# Shaping a minibinder for a Listeria phosphatase

The target is the low molecular weight phosphotyrosine protein phosphatase of Listeria grayi: MNVLFVCTGNTCRSPMAEKILAKKRPELNVQSAGTHALQGQPLAMSAKQLLREHGLNETHYAQLVSEELLDWADEVYTMTAQQAEELRYRYPLVKKNIQSLRPSKAIADPYGQSMEAYRACFAELQEAISERFVEKE

The starting design is a 71-residue minibinder: SRREVVRAALPVYDYAIFIDYHSAGLLGEIKNSSGSEEEVEQHRRVLRRIEEAERELEEAKRNLRRAIERA

The predicted pose of the binder on its target:
Amino acid sequence: MNVLFVCTGNTCRSPMAEKILAKKRPELNVQSAGTHALQGQPLAMSAKQLLREHGLNETHYAQLVSEELLDWADEVYTMTAQQAEELRYRYPLVKKNIQSLRPSKAIADPYGQSMEAYRACFAELQEAISERFVEKE
Amino acid sequence: SRREVVRAALPVYDYAIFIDYHSAGLLGEIKNSSGSEEEVEQHRRVLRRIEEAERELEEAKRNLRRAIERA
């Protein structure tokens, strides 16, 4: 099963979500992308530090969301409801369900903020993923 | 037509979002930086891409103006 996480820059929220899920469910194929990514941009340093601290894969370069990636995915999760709406508007022929990771609350963007903001974002992503994806033994 | 004007407006919107997002992000990354050569070079790369997007925004605005005039 192919899962795609989408945020704005693809250097903070969606890569952290990708690595969390990939570790939790190694049988899944997980990618992430950004609606306004700088193609090839490395992880934000604070995101990389958090991944390292939690023993998660630190290899990532930002990619733009595309119809090809959306078609590759079986499930698409955005960090905000607005992002899901924008993707549905821009890619109306994509038949997949595009939805926010948390239905009632956006995942706050830590980009350019303190390490504390990154830690809070990481914890929120762990919780949201745990709620959506049941671990298989 | 209205569809033509909307198609011309989307790049203006997208470049504006890109510039705003990465400008704010660049400021924050600089504040959090250790000052390493690698980090400084990455900051320069981001700035160059912001500057490229600013030029693309001006072109997109010219295209939108033309589309509005045709409507």

The site consists mostly of loops. Binder helix 1 lies against target T8, G9, H36, L38 and the loop from D109 to Q113, and also reaches E86 and R90 on a target helix. Binder helix 2 meets target L38 and P42.

All structures and binding effects described here are computed, and none is measured. Each trial makes one or more swaps in the binder, starting from the best design so far, and is judged against that design.

## Helix 2, near and far from the target

What does E59->R do at a helix 2 position with no lasting contact to the target? Predicted binding is essentially unchanged, and E59 stays. The arginine finds no steady partner either, which probably explains why reversing the charge matters so little.

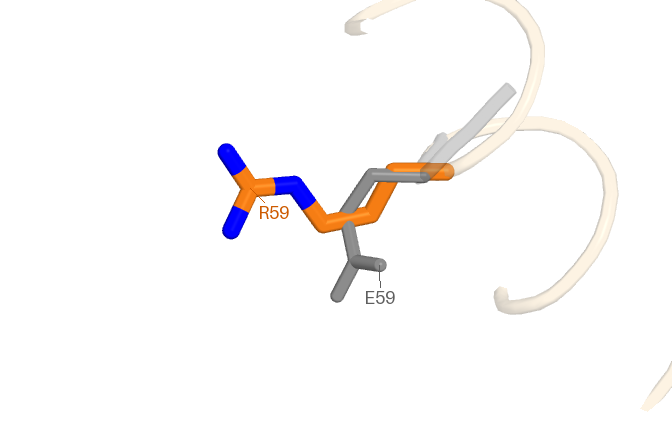
The E59->R swap, with the old side chain gray and the new one orange; target residues, blue in close-ups, are too distant to be drawn here. Dashes in these pictures mark polar contacts in a single prediction; the description keeps to bonds found in a majority of the models.

Binder Q42, on helix 2, rests against target P42, so how does Q42->R fare? The swap is predicted to strengthen binding and is carried forward. R42 lies against target Q41 and hydrogen-bonds to the backbone of target P42 and L43, while binder H22 gains a hydrogen bond to target Y111. Arginine's reach and hydrogen-bond donors probably suit the exposed carbonyls of this loop.

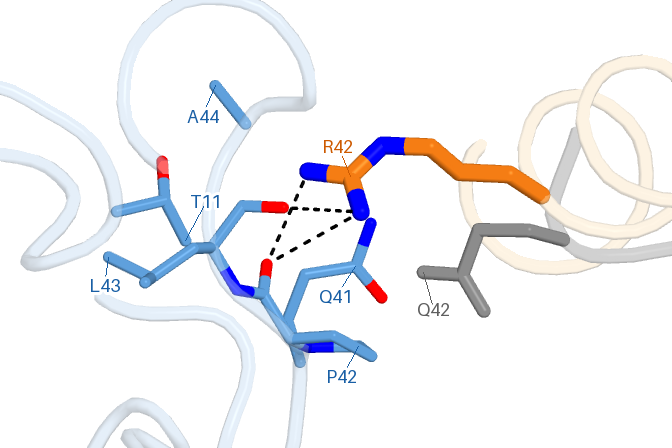
Q42->R beside target T11, Q41, P42, L43 and A44.

## Helix 1 around target H36 and R90

What follows from F18->M, where the binder's aromatic ring sits against target H36 and L38? The modelled interface improves, so M18 joins the best design so far. Methionine touches the same residues. Elsewhere, binder D14 settles against target H36, and binder E29 touches target G112 and bonds to its backbone, while binder H22, R42 and V46 lose contacts with target Y111, Q41 and L38, respectively. A more flexible side chain may let the helix seat better, though these mixed changes leave the cause uncertain.

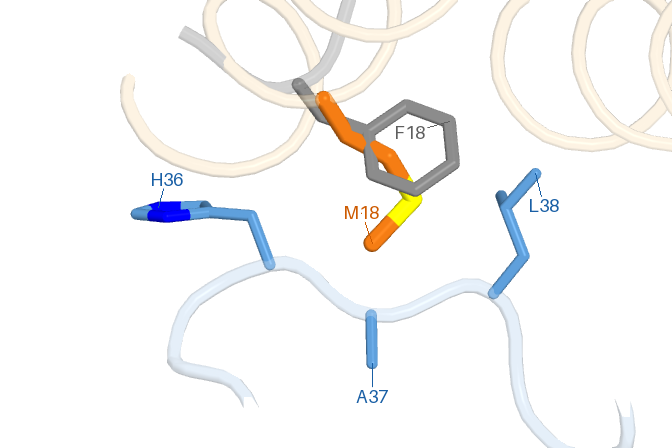
F18->M beside target H36, A37 and L38.

Binder Y13 now only grazes target R90, and binder M18 touches target H36 and L38. What happens with Y13->R/M18->I? Together they are predicted to strengthen binding, and both are kept. R13 forms a salt bridge with target E86, despite lying near the positive target R90. I18 contacts target H36 but not L38, and binder L10 comes to rest on target R90. The salt bridge is a plausible contributor, but neither swap is tested alone.

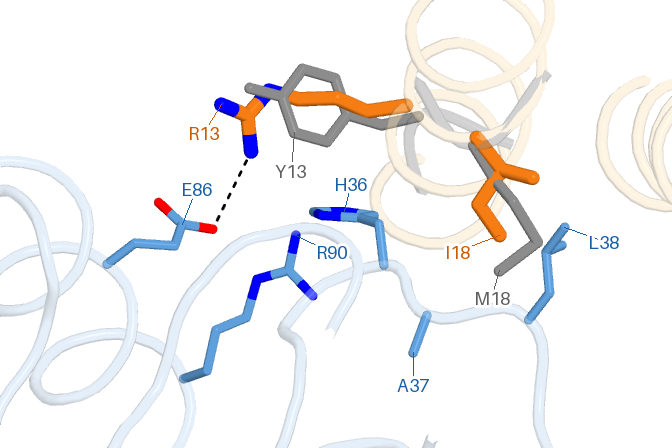
Y13->R/M18->I with target H36, A37, L38, E86 and R90.

How does the complex respond to H22->R, given that this histidine hydrogen-bonds to the backbone of target H36 and leans on target L38? The modelled interface deteriorates sharply, and H22 stays. The variant cannot be placed reliably, so its contacts are unknown. Arginine may be too long for a space where a compact ring provides both packing and a hydrogen bond.

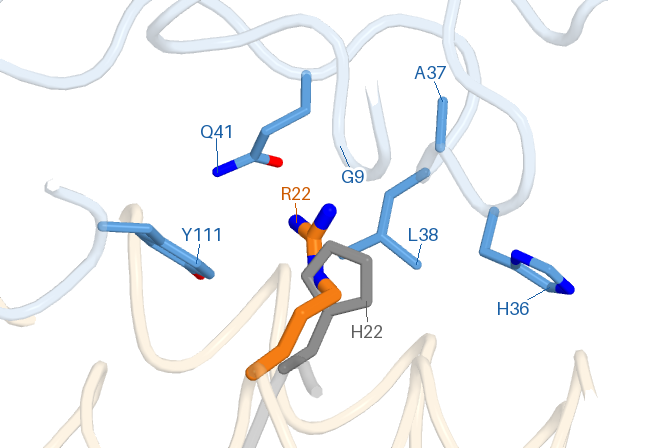
H22->R, laid onto the earlier pose, near target G9, H36, L38 and Y111.

## Contacts with the target's M45 and Y111 regions

Binder N32 hydrogen-bonds to the backbone of target Q113, and binder R42 to that of target P42 and L43. What comes of N32->L/R42->D? The pair is predicted to weaken binding greatly and is dropped. No dependable pose emerges. Both swaps remove side-chain hydrogen-bond donors, a likely cost, although this trial cannot divide the effect between them.

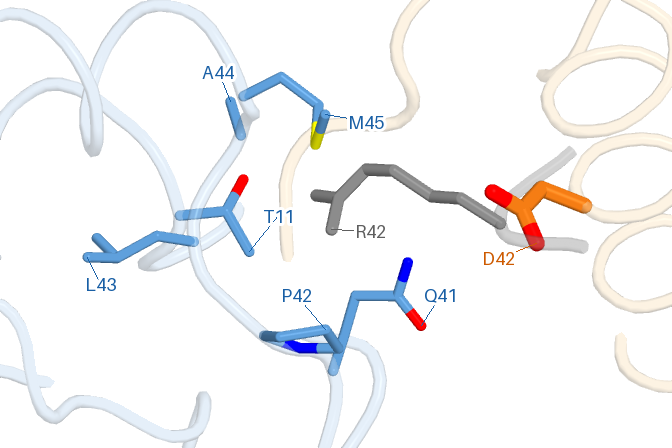
R42->D, laid onto the earlier pose, near target Q41, P42, L43 and M45.

What is the effect of E38->D, which shortens a helix 2 side chain lying against target M45? The modelled interface deteriorates, so E38 remains. D38 has no lasting contact with the target. Binder E29 picks up target A44, but binder L10 leaves target R90 and binder R42 loses its bond to the target P42 backbone. The charge is the same, which suggests that glutamate's extra reach matters.

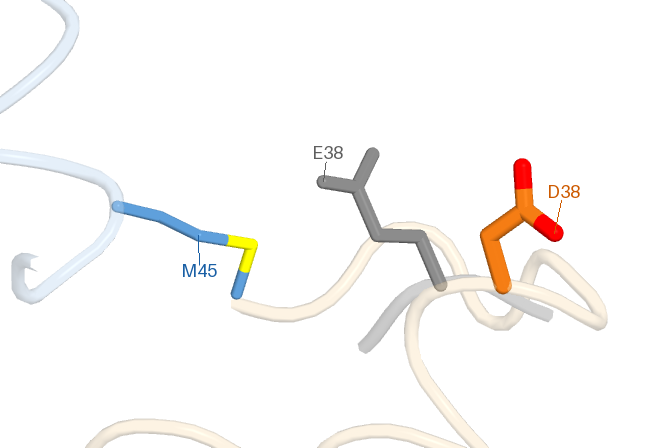
E38->D beside target M45.

Binder I18 touches target H36, while binder Y21 nestles among target T8, D109 and Y111 and hydrogen-bonds to D109. Where does I18->V/Y21->M lead? It is predicted to weaken binding severely, and neither swap is kept. The binder's position becomes uncertain. Losing tyrosine's ring and hydroxyl is a plausible cause, but the smaller valine may contribute too.

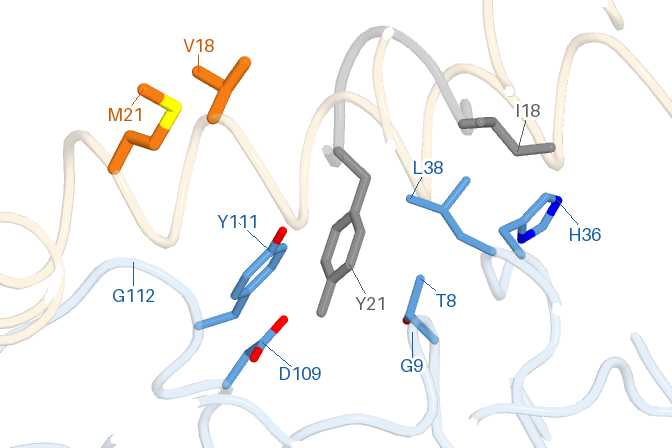
I18->V/Y21->M, laid onto the earlier pose, near target T8, H36, D109 and Y111.

What about G28->L, at a helix 1 glycine that just brushes target G112? The modelled interface deteriorates greatly, and glycine stays. There is no trustworthy pose to inspect, but the helix may pass too close to the target loop to fit a leucine.

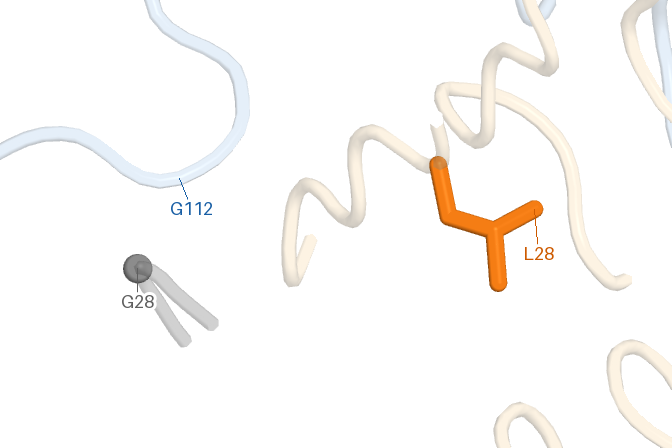
G28->L, laid onto the earlier pose, beside target G112.

Back at the binder glutamate that rests on target M45, what does E38->R do? This swap is predicted to weaken binding by a wide margin and is set aside. The variant has no reliable placement. Since both the shorter aspartate and the longer, positive arginine fare worse, the position may depend on glutamate's combination of length and charge.

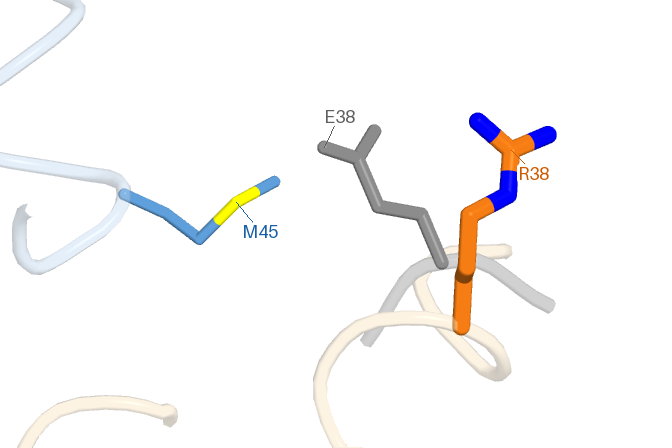
E38->R, laid onto the earlier pose, beside target M45.

How does N32->I fare, replacing the amide that bonds to the backbone of target Q113? The modelled interface deteriorates steeply, so N32 is retained. The binder has no well-defined position on the target. Isoleucine, like the earlier leucine, cannot make a side-chain hydrogen bond, which suggests that this polar link helps anchor helix 1.

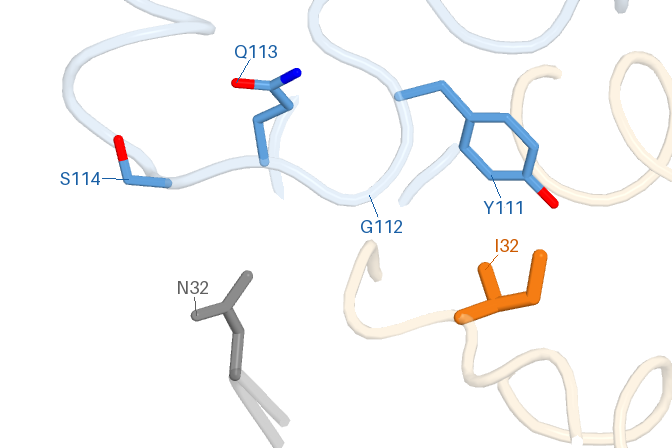
N32->I, laid onto the earlier pose, near target Y111, G112, Q113 and S114.

Binder R42 lies on target P42 and bonds to the backbone there and at L43, so what follows from R42->E? The reversal is predicted to weaken binding greatly, and R42 stays. No credible pose is found. Glutamate, like aspartate, would offer negative charge to backbone carbonyls that probably favor a donor.

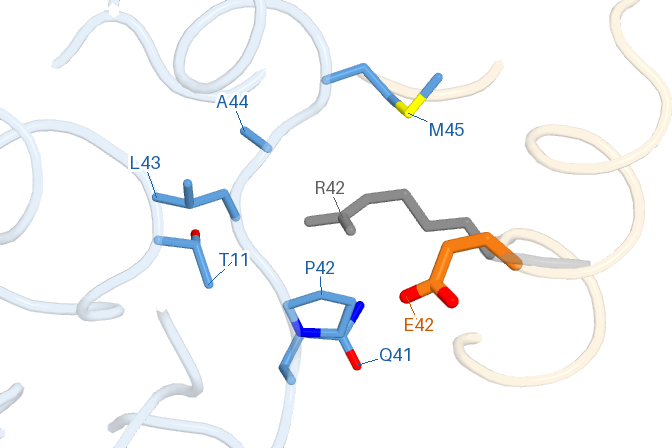
R42->E, laid onto the earlier pose, near target Q41, P42, L43 and M45.

What happens with G25->M, where helix 1 skims target Y111 and G112? The modelled interface deteriorates sharply, and the swap is discarded. M25 does press against target Y111, but binder N32 and R42 lose their bonds to the backbone of target Q113 and P42, and binder E38 leaves target M45. The added bulk probably props the binder away from these anchors.

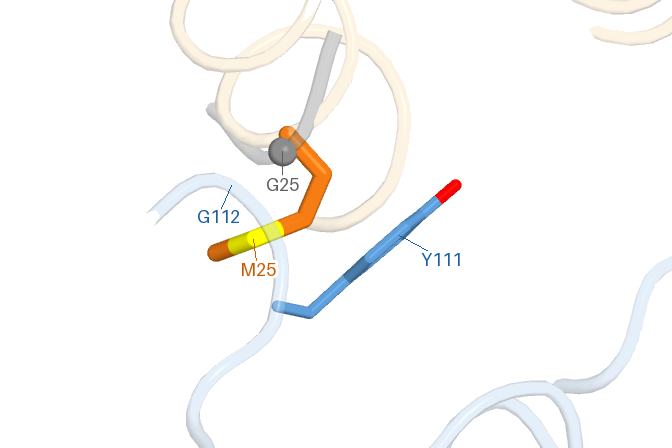
G25->M beside target Y111 and G112.

## The charged rim of the interface

Binder R13 pairs with target E86 while sitting near target R90. What does R13->H change? It is predicted to weaken binding severely, so R13 remains. The binder adopts a different pose, in which H13 hydrogen-bonds to target D109 and touches target Y111. Histidine is shorter and mostly neutral, so the lost salt bridge may matter, though earlier designs with tyrosine here dock without it.

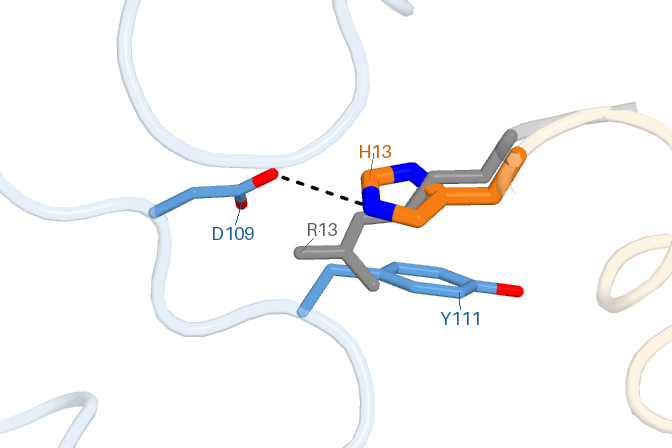
R13->H, with the old binder laid onto the new pose, beside target D109 and Y111.

What comes of E39->V, at a helix 2 glutamate in only faint contact with target M45? The modelled interface deteriorates, and E39 is kept. Valine settles against target M45, but binder L10 loses target R90 and binder R42 loses its bond to the target P42 backbone. The new hydrophobic contact may shift the binder at the expense of others.

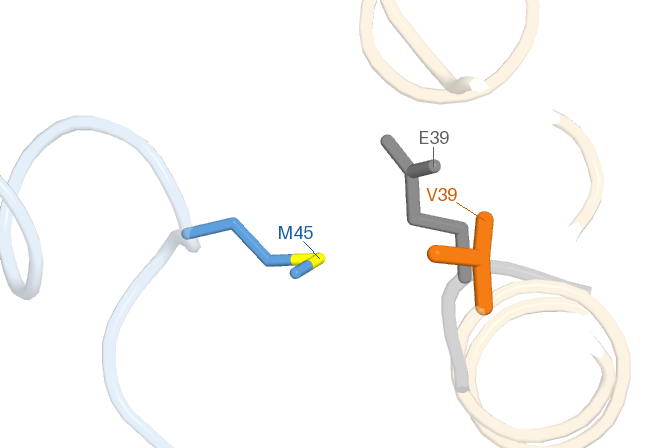
E39->V beside target M45.

Binder E29 rests on target Y111, while binder R49 lies along target L38 and bonds to the backbone of target Q39. How does E29->D/R49->E fare? Predicted binding holds about level, and the best design so far is unchanged. D29 only grazes target Y111 and G112, E49 keeps the L38 contact without the backbone bond, and binder H22 regains its hydrogen bond to target Y111. The lost contacts may be minor, or the gain may offset them.

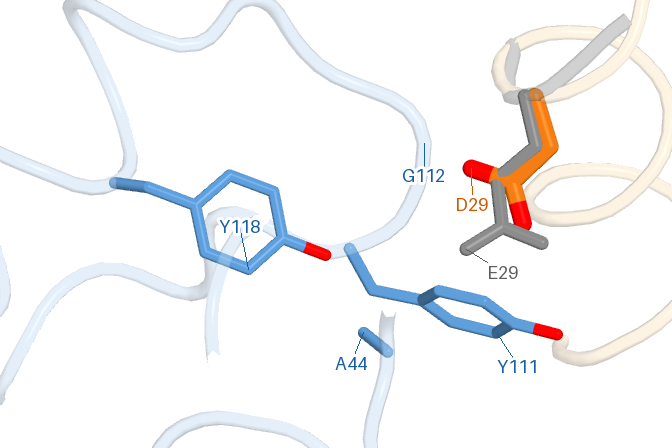
E29->D near target A44, Y111, G112 and Y118.

## The whole interface

The best design overall carries Y13->R/F18->I/Q42->R, with position 18 reached by way of methionine. These swaps together are predicted to strengthen binding greatly over the start, and the interface is modelled with confidence.

Its sequence is: SRREVVRAALPVRDYAIIIDYHSAGLLGEIKNSSGSEEEVERHRRVLRRIEEAERELEEAKRNLRRAIERA

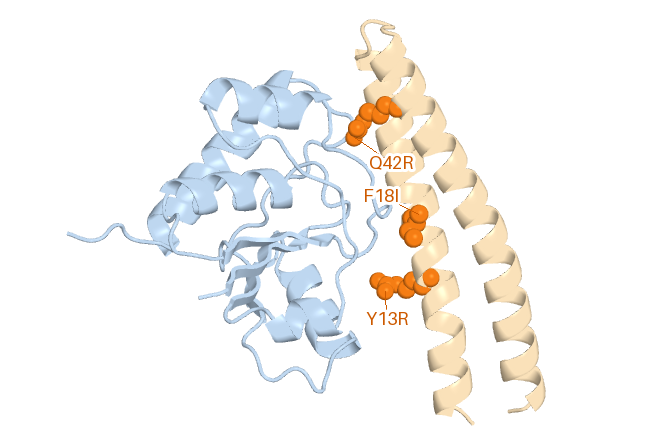
The final complex, with the target pale blue, the binder pale orange and the side chains that differ from the start as orange spheres.

The predictions favor a binder that hydrogen-bonds to the backbone of the target's loops: binder R42 to target P42 and L43, binder N32 to target Q113, and binder H22 to target H36. They also favor glutamate at binder position 38, reaching target M45, and arginine at 13, facing target E86.

In the favored model, binder I17 and I18 give target H36 hydrophobic cover, binder D14 links target H36 and R90, and binder Y21 offers a ring and hydroxyl near target D109. The evidence here is less direct, because positions 14 and 17 are never varied and 21 changes only in a pair.

The predictions disfavor bulky replacements for binder G25 and G28, acids at 42, hydrophobic residues at 32, arginine at 22 or 38, aspartate at 38, histidine at 13 and valine at 39. Binder position 59 appears tolerant, as do 29 and 49 when swapped together. Overall, the models favor preserving the backbone hydrogen bonds over adding a hydrophobic contact that displaces them.